Engineer: Which surface of the target does the binder cover?

Analyst: A patch of largely hydrophobic strands on a gammaproteobacterial FRG domain-containing protein, together with nearby loops, short helical stretches and the N-terminus. The structures and outcomes here are all computed, so each verdict reflects a prediction and not a measured affinity.

Engineer: The target sequence is: MNNEINCISDYLTLAPALESDVLLLFRGQGGHFPLHPKIARNDPHQDTTALEKEMLGELSRRLASNSGFTTMSEWDKLAYAQHYGLATRLLDWTTNPLVALWFACSDLDETSDGRVYMIVTTENMFLDAAKDRSPFYLSRTKIWKPNINNSRIASQNGWFTVHRYSKKDNQFVHLGANKEFSNEIISRVVPGNRKAALLKQLDKLGINHEFIYQGVEGTCNYINWMNGIR

The starting nanobody is: DVQLVESGGGLVQPGGSLRLSCAASGDIPGGGERGWYRQAPGKQRELVATIIGSGYTQYADSVKGRFTISRDNAKNTVYLQMNSLRPEDTAVYYCNADPVGDLRVPGGYWGQGTLVTVSS

Structure prediction before any mutation:
Amino acid sequence: MNNEINCISDYLTLAPALESDVLLLFRGQGGHFPLHPKIARNDPHQDTTALEKEMLGELSRRLASNSGFTTMSEWDKLAYAQHYGLATRLLDWTTNPLVALWFACSDLDETSDGRVYMIVTTENMFLDAAKDRSPFYLSRTKIWKPNINNSRIASQNGWFTVHRYSKKDNQFVHLGANKEFSNEIISRVVPGNRKAALLKQLDKLGINHEFIYQGVEGTCNYINWMNGIR
Amino acid sequence: DVQLVESGGGLVQPGGSLRLSCAASGDIPGGGERGWYRQAPGKQRELVATIIGSGYTQYADSVKGRFTISRDNAKNTVYLQMNSLRPEDTAVYYCNADPVGDLRVPGGYWGQGTLVTVSS
């Protein structure tokens, strides 16, 4: 088939070989949107660095009695904030290609084609703990392997890209336009009219709302989906 | 606008070789993945081979060991060397450039196609 994913077998044929020694990171989206973190989606030209530090500081103030949170590193606090929906400079990736496909299909919008993005990683893309001491002062956008501190990171095999604001470019540069990443990103289309069928195939392989979100909310969403309720 | 122009197709005997070329006539934002697909009569278009900036390649099982994709960034050109050709390789071959950074073209850029016929 074209660069389209119509069924799981198409996906396995088009995805990079799973036996490769190269680390592959996958991200599914319900449409063809810029690869931006949430903080940058409204206005990528705004330097939000100071605002983001204030937002994380406000979270820290409100969670001051939570000893688990207060003892976290700045990096771990940022991952925690992302997990609970705070807008951050993190963008979610997974090493599980089926999880990414699920996210490309989960909106069930037959009028919008989804996408699966795949980074074929190189060594210079990864966070260097000796040099990269703060998520707010990176010289380059980096790939980061977070600590496994919640069930969603564990079940989704979650990784991040940590995006920097580029003063040179006066913006957050989305990954598709980032010269350090764009040549190593592969994209595949999920036809909108195939999303429902792909979700059924994924469910038979154990990838569904319950697997993805874990807990009662995930179980309830799964039951709704099983009964044709969005 | 970016145009992809294929060349190198033709008629060849089984066991023969051909080299396909795909030149891009413009700036492809983001560079991205370049590839070859083929469509035999009455069949769906299928992936043949792809290549990205680091040189990482992917091949359909039916062509592994016989076909080689390569890329000349200075000429903005991608090649497909096809060896040990078989009658089932008969198809129209299309090149593709799928730059992630170009949101205007959701399916990427496609060439016009070049016919490869493998027949005695």

Numbering is sequential along each chain, with no antibody scheme. Each mutant is compared with the baseline, the best design so far. What does G30S/Y56M do?

Analyst: The calculation disfavors it. In CDR1, the binder's G30 loses its backbone hydrogen bond to target S182. In CDR2, methionine still reaches target V120 but lacks the tyrosine's contact with P16 and hydrogen bond to the A17 backbone. Either edit could be responsible.

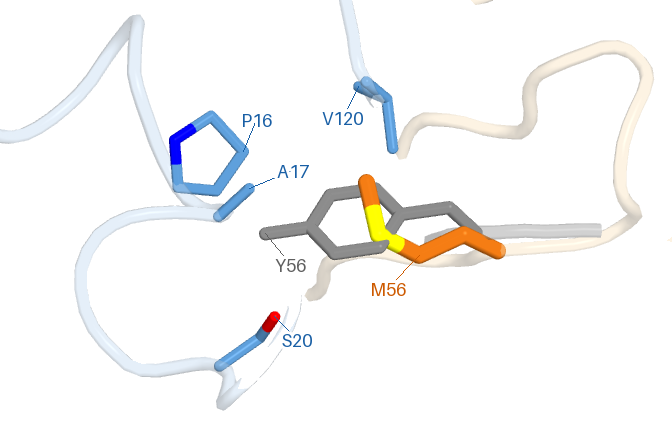
Y56M beside target P16, A17, S20 and V120, with the old side chain gray, the new one orange and target residues blue. Each close-up shows one of several predicted models, with close polar atoms joined by dashes; the text goes by what most predictions agree on, which may be fewer bonds.

Engineer: And E33Y/G53N?

Analyst: Predicted binding is far weaker, and the model cannot place the binder reliably. In the baseline, binder E33 lies against target I186 and forms a salt bridge with R188, while binder G53 makes a backbone hydrogen bond with target N183. Losing the charge or crowding that backbone contact could each matter.

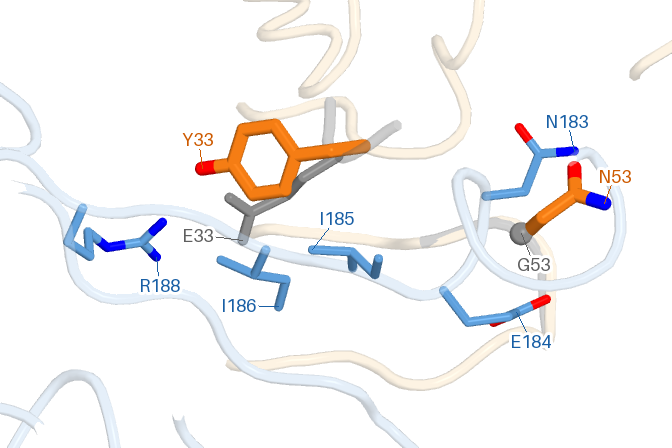
E33Y/G53N with target N183, E184, I185, I186 and R188.

Engineer: What about E33W alone?

Analyst: It is predicted to be strongly deleterious, again without a trustworthy pose. Replacing this glutamate is enough to do the damage, probably because a bulky, neutral ring cannot pair with target R188.

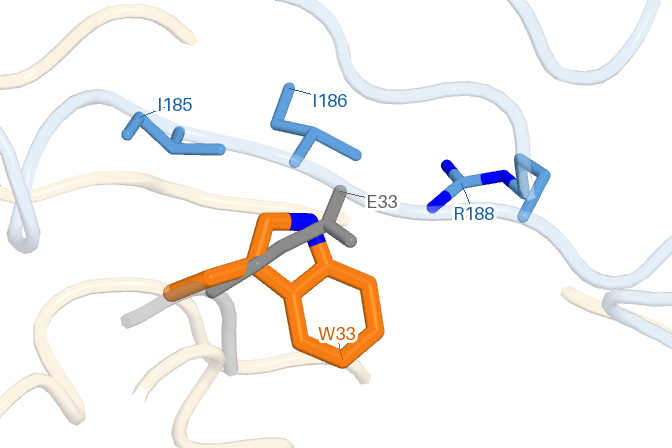
E33W near target I185, I186 and R188.

Engineer: How does I52V in CDR2 fare?

Analyst: Predicted affinity increases, so it becomes the baseline. Valine keeps the isoleucine's contacts with target V120, E184 and I186, and binder Y56 now reaches target L24. One carbon less may let the loop settle more closely on the hydrophobic strands.

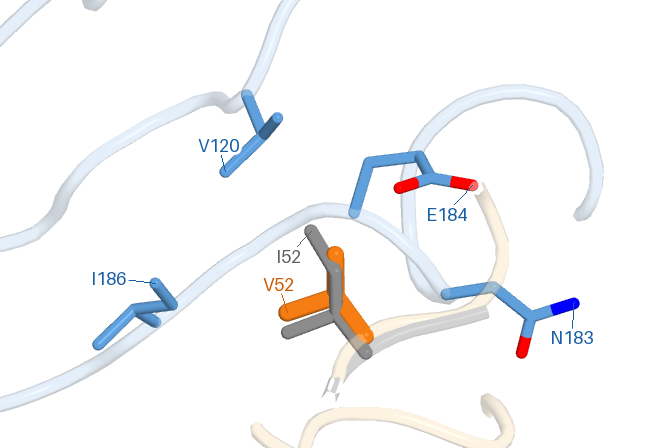
I52V with target V120, N183, E184 and I186.

Engineer: On that baseline, what does E33D/Y56F give?

Analyst: It is predicted to weaken binding. Aspartate retains both target I186 and the R188 salt bridge. Phenylalanine keeps target V120 but exchanges V22, L24 and I186 for P16 and S20, and binder G30 and G32 lose their backbone hydrogen bonds. The shorter acid may displace CDR1, or the missing hydroxyl may reposition the ring.

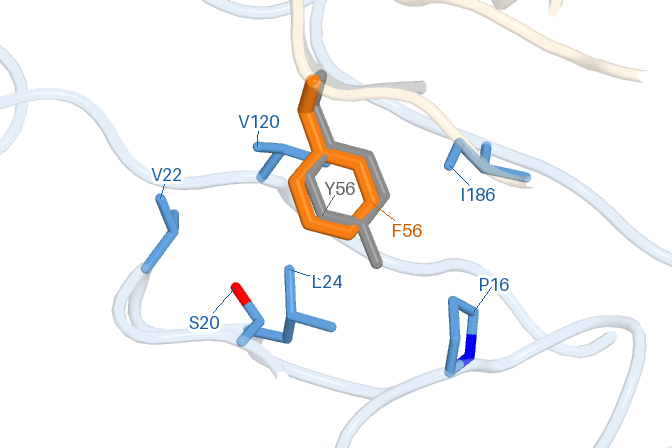
Y56F among target P16, S20, V22, L24, V120 and I186.

Engineer: And V52K?

Analyst: The calculation heavily disfavors it and finds no dependable binding mode. Target E184 might seem a partner for lysine, but the valine also sits against V120 and I186, where a long, charged side chain is probably hard to bury.

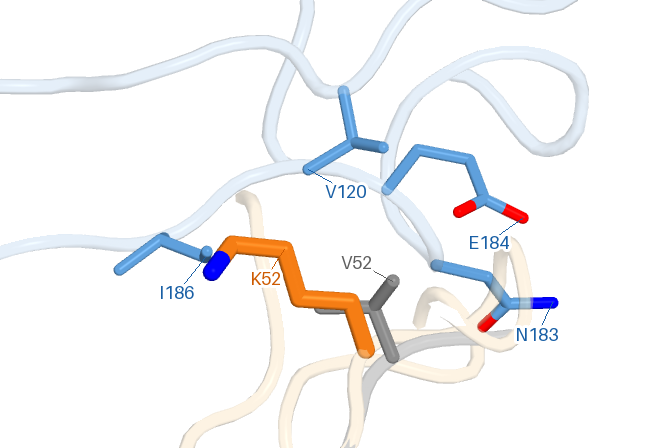
V52K laid onto the earlier design's pose, with target V120, N183, E184 and I186.

Engineer: What happens with G31I/G107Y?

Analyst: Predicted binding is stronger, and both edits carry forward. The glycines only graze target N183 and R115, respectively. Now I31 makes a backbone hydrogen bond to N183, while Y107 in CDR3 hydrogen-bonds to target D113 and rests against V189. Binder G30 loses its bond to target S182. Both sites seem to gain useful contact, though the credit cannot be divided.

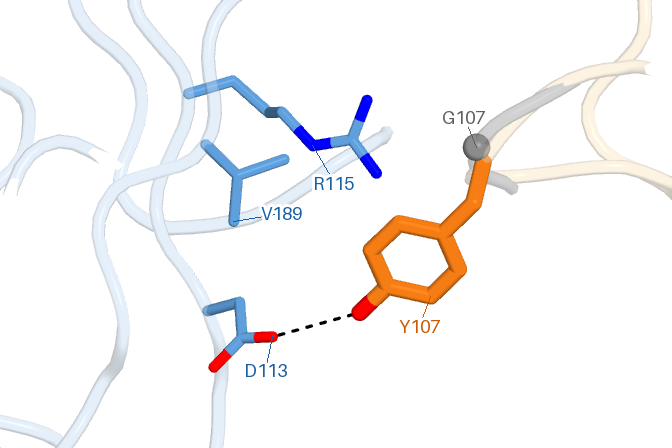
G107Y with target D113, R115 and V189.

Engineer: How about S54H/Y107D?

Analyst: Predicted affinity decreases sharply. Binder S54 hydrogen-bonds to target E184 through both backbone and side chain, whereas histidine loses the backbone bond. Aspartate gives up the tyrosine's contacts, plausibly being too short for target V189 and repelled by D113. Binder I31 and G32 also release target N183.

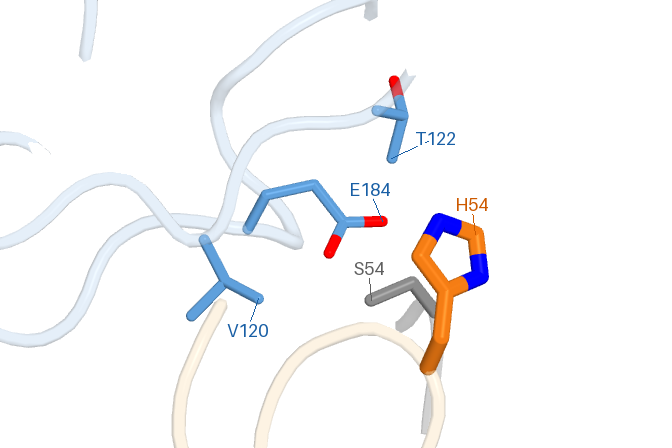
S54H beside target V120, T122 and E184.

Engineer: And G32A/Y56L?

Analyst: That pair is predicted to weaken binding greatly. With alanine at binder position 32, the backbone bond to target N183 disappears. Leucine keeps target V120 and touches A17 but loses L24 and I186. The loop may need glycine's flexibility, and leucine may be too small to span the tyrosine's patch.

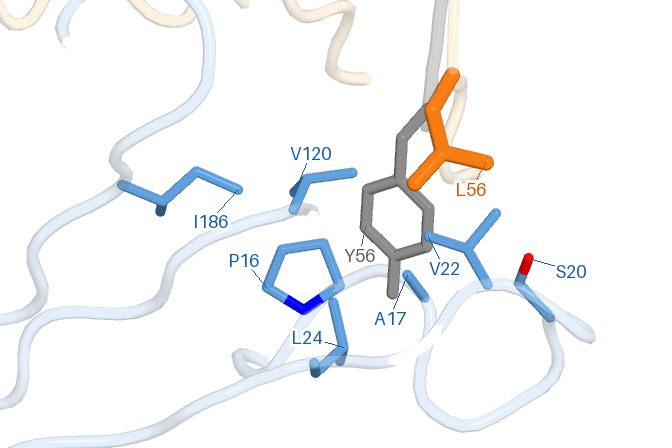
Y56L with target P16, A17, S20, V22, L24, V120 and I186.

Engineer: What comes of I31V/V100L?

Analyst: It is disfavored by the calculation. Valine at 31 only brushes target S182 and N183, without the backbone hydrogen bond. Leucine in CDR3 meets the same target residues as V100, namely Y117, G176 and I185. The lost bond is the visible cost, though leucine could also fit less well.

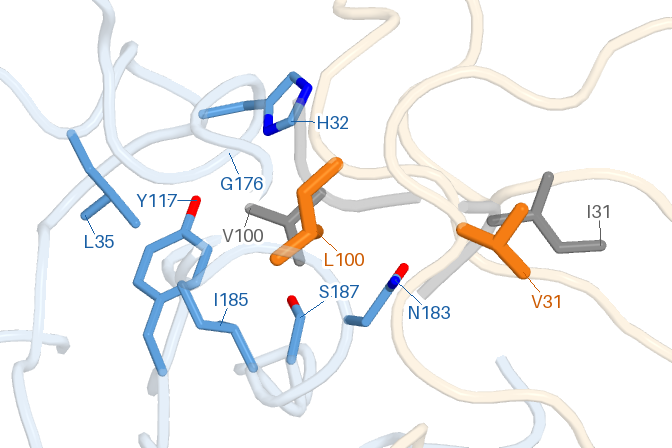
V100L and I31V with target H32, L35, Y117, G176, N183, I185 and S187.

Engineer: And G101S/P106L, both in CDR3?

Analyst: Predicted binding is weaker. Serine trades the glycine's backbone hydrogen bond with target G176 for contact with A177. Leucine preserves the backbone bond to target R115, but removing proline may loosen the loop. New framework contacts with target N2 apparently do not compensate.

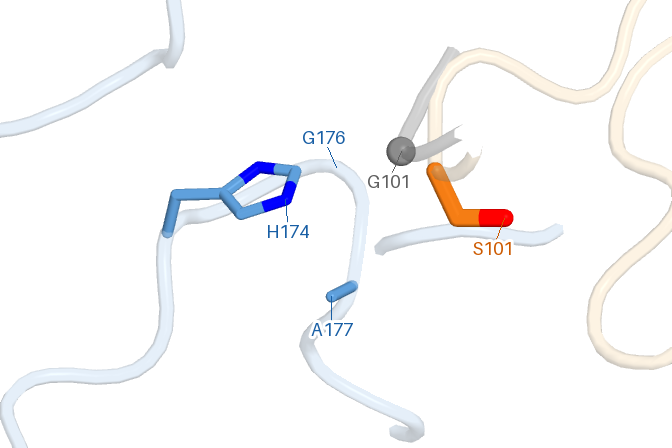
G101S near target H174, G176 and A177.

Engineer: What does Q58I/G101A do?

Analyst: It is predicted to be beneficial and becomes the baseline. In CDR2, isoleucine stays against target P16 while giving up the glutamine's hydrogen bonds to R188 and the L14 backbone. Alanine loses the backbone bond to target G176 but nestles against G176 and A177. Binder Y107 switches its hydrogen bond from target D113 to E4. Nonpolar fit may outweigh the lost bonds, though neither edit is isolated.

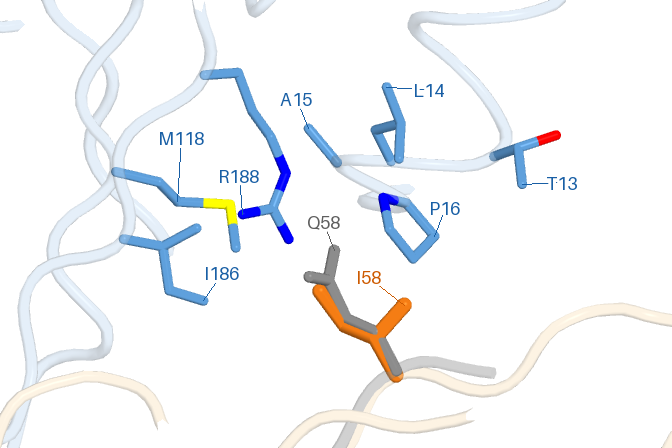
Q58I with target T13, L14, A15, P16, M118, I186 and R188.

Engineer: How does S54V compare?

Analyst: Predicted affinity decreases. Valine keeps the backbone bond to target E184 and adds contact with T122, but has no hydroxyl for the side-chain bond, which a carboxylate probably prefers to a methyl group. Binder G32 also loses its bond to target N183.

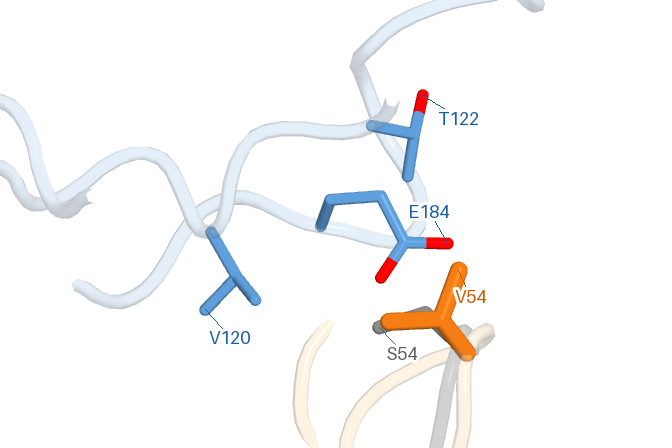
S54V beside target V120, T122 and E184.

Engineer: And G32D/S54R?

Analyst: The calculation strongly disfavors it. Aspartate contacts target S182, N183 and I185, with a side-chain hydrogen bond to the N183 backbone replacing the glycine's bond. Arginine, despite its complementary charge, scarcely reaches target E184 and loses both of the serine's bonds. Binder V52 slips off target V120 and V100 off G176, suggesting that the larger residues disturb the overall seating.

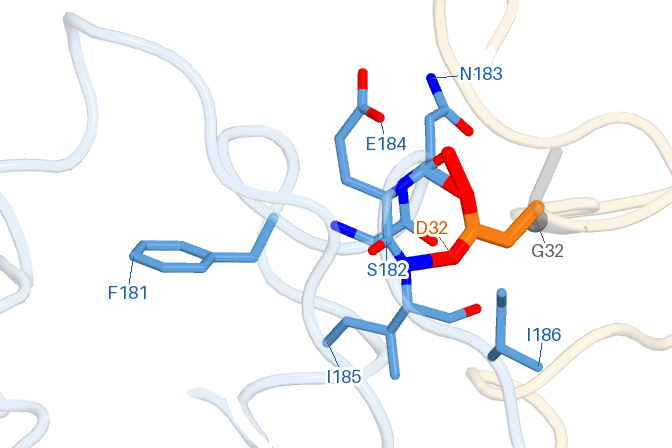
G32D with target F181, S182, N183, E184, I185 and I186.

Engineer: What about G32E?

Analyst: It is predicted to be deleterious. Glutamate only skims target S182 and N183, the backbone bond is gone, and binder Y56 loses target I186. With this edit isolated, the likely reading is that glycine allows a close backbone approach that a side chain hinders.

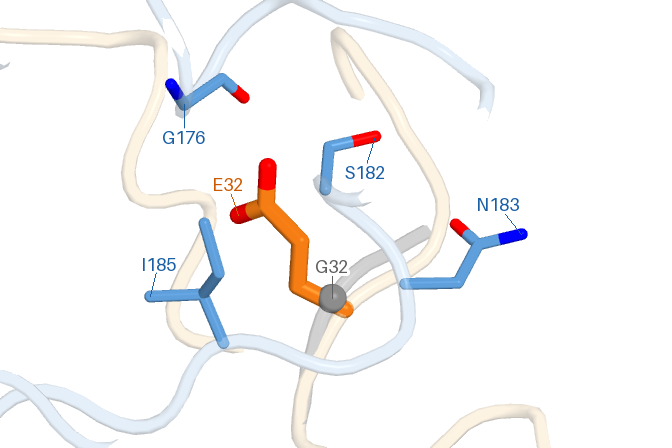
G32E near target G176, S182, N183 and I185.

Engineer: And L103F/Y107E?

Analyst: Predicted binding is weaker. Phenylalanine keeps the leucine's contacts with target H32 and P34 and adds F33 and H174. Glutamate, however, has no lasting contact where tyrosine engages target N3, E4 and V189. An acid near E4 and D113 is the likelier culprit, but phenylalanine's own effect remains unknown.

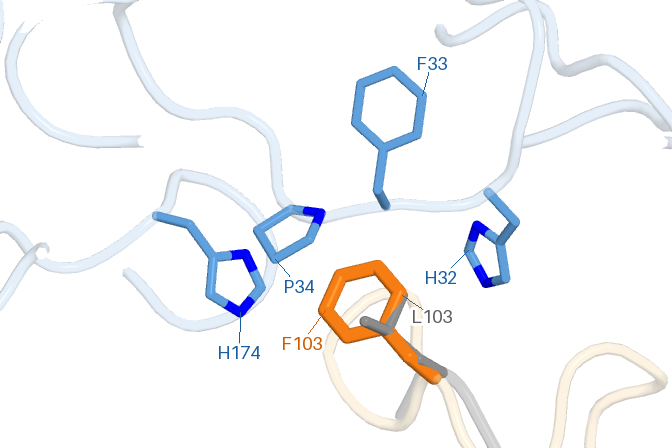
L103F with target H32, F33, P34 and H174.

Engineer: Which design comes out best overall?

Analyst: The one carrying G31I/I52V/Q58I/G101A/G107Y. Its predicted binding is far stronger than the starting design's, and its interface is modelled with confidence.

Its sequence is: DVQLVESGGGLVQPGGSLRLSCAASGDIPGIGERGWYRQAPGKQRELVATIVGSGYTIYADSVKGRFTISRDNAKNTVYLQMNSLRPEDTAVYYCNADPVADLRVPYGYWGQGTLVTVSS

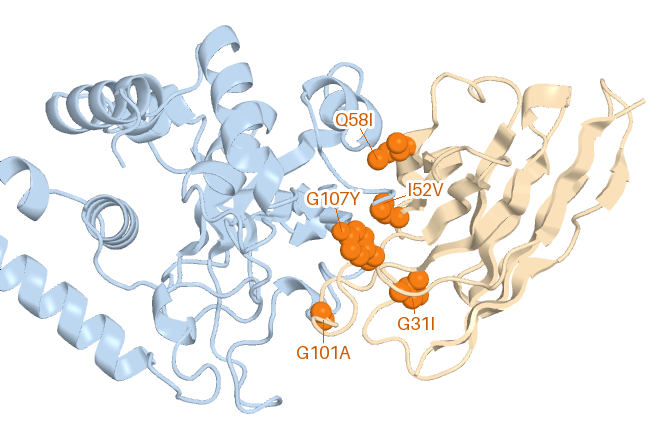
The whole final complex, with the target pale blue, the binder pale orange and side chains that differ from the start as orange spheres.

Engineer: So what does this target want from a binder?

Analyst: The predictions favor a compact hydrophobic residue at binder position 52 against target V120 and I186, with tyrosine at 56 spanning L24, M118, V120 and I186. Beside that core, they favor glutamate at 33 for target R188, serine at 54 for E184, and glycines at 32 and 53, which join I31 in backbone bonds to N183.

In CDR3, the preferred design sets V100 against target Y117 and I185, A101 against G176 and A177, L103 against H32 and P34, and Y107 against E4 and V189. Isoleucine at 58 covers target P16. The choices at 31, 58, 101 and 107 are supported only as paired edits.

The clearest things to avoid are tryptophan at 33, lysine at 52, valine at 54 and glutamate at 32. Mutants with paired edits also argue, less directly, against replacing Y56, enlarging 54 or putting an acid at 107.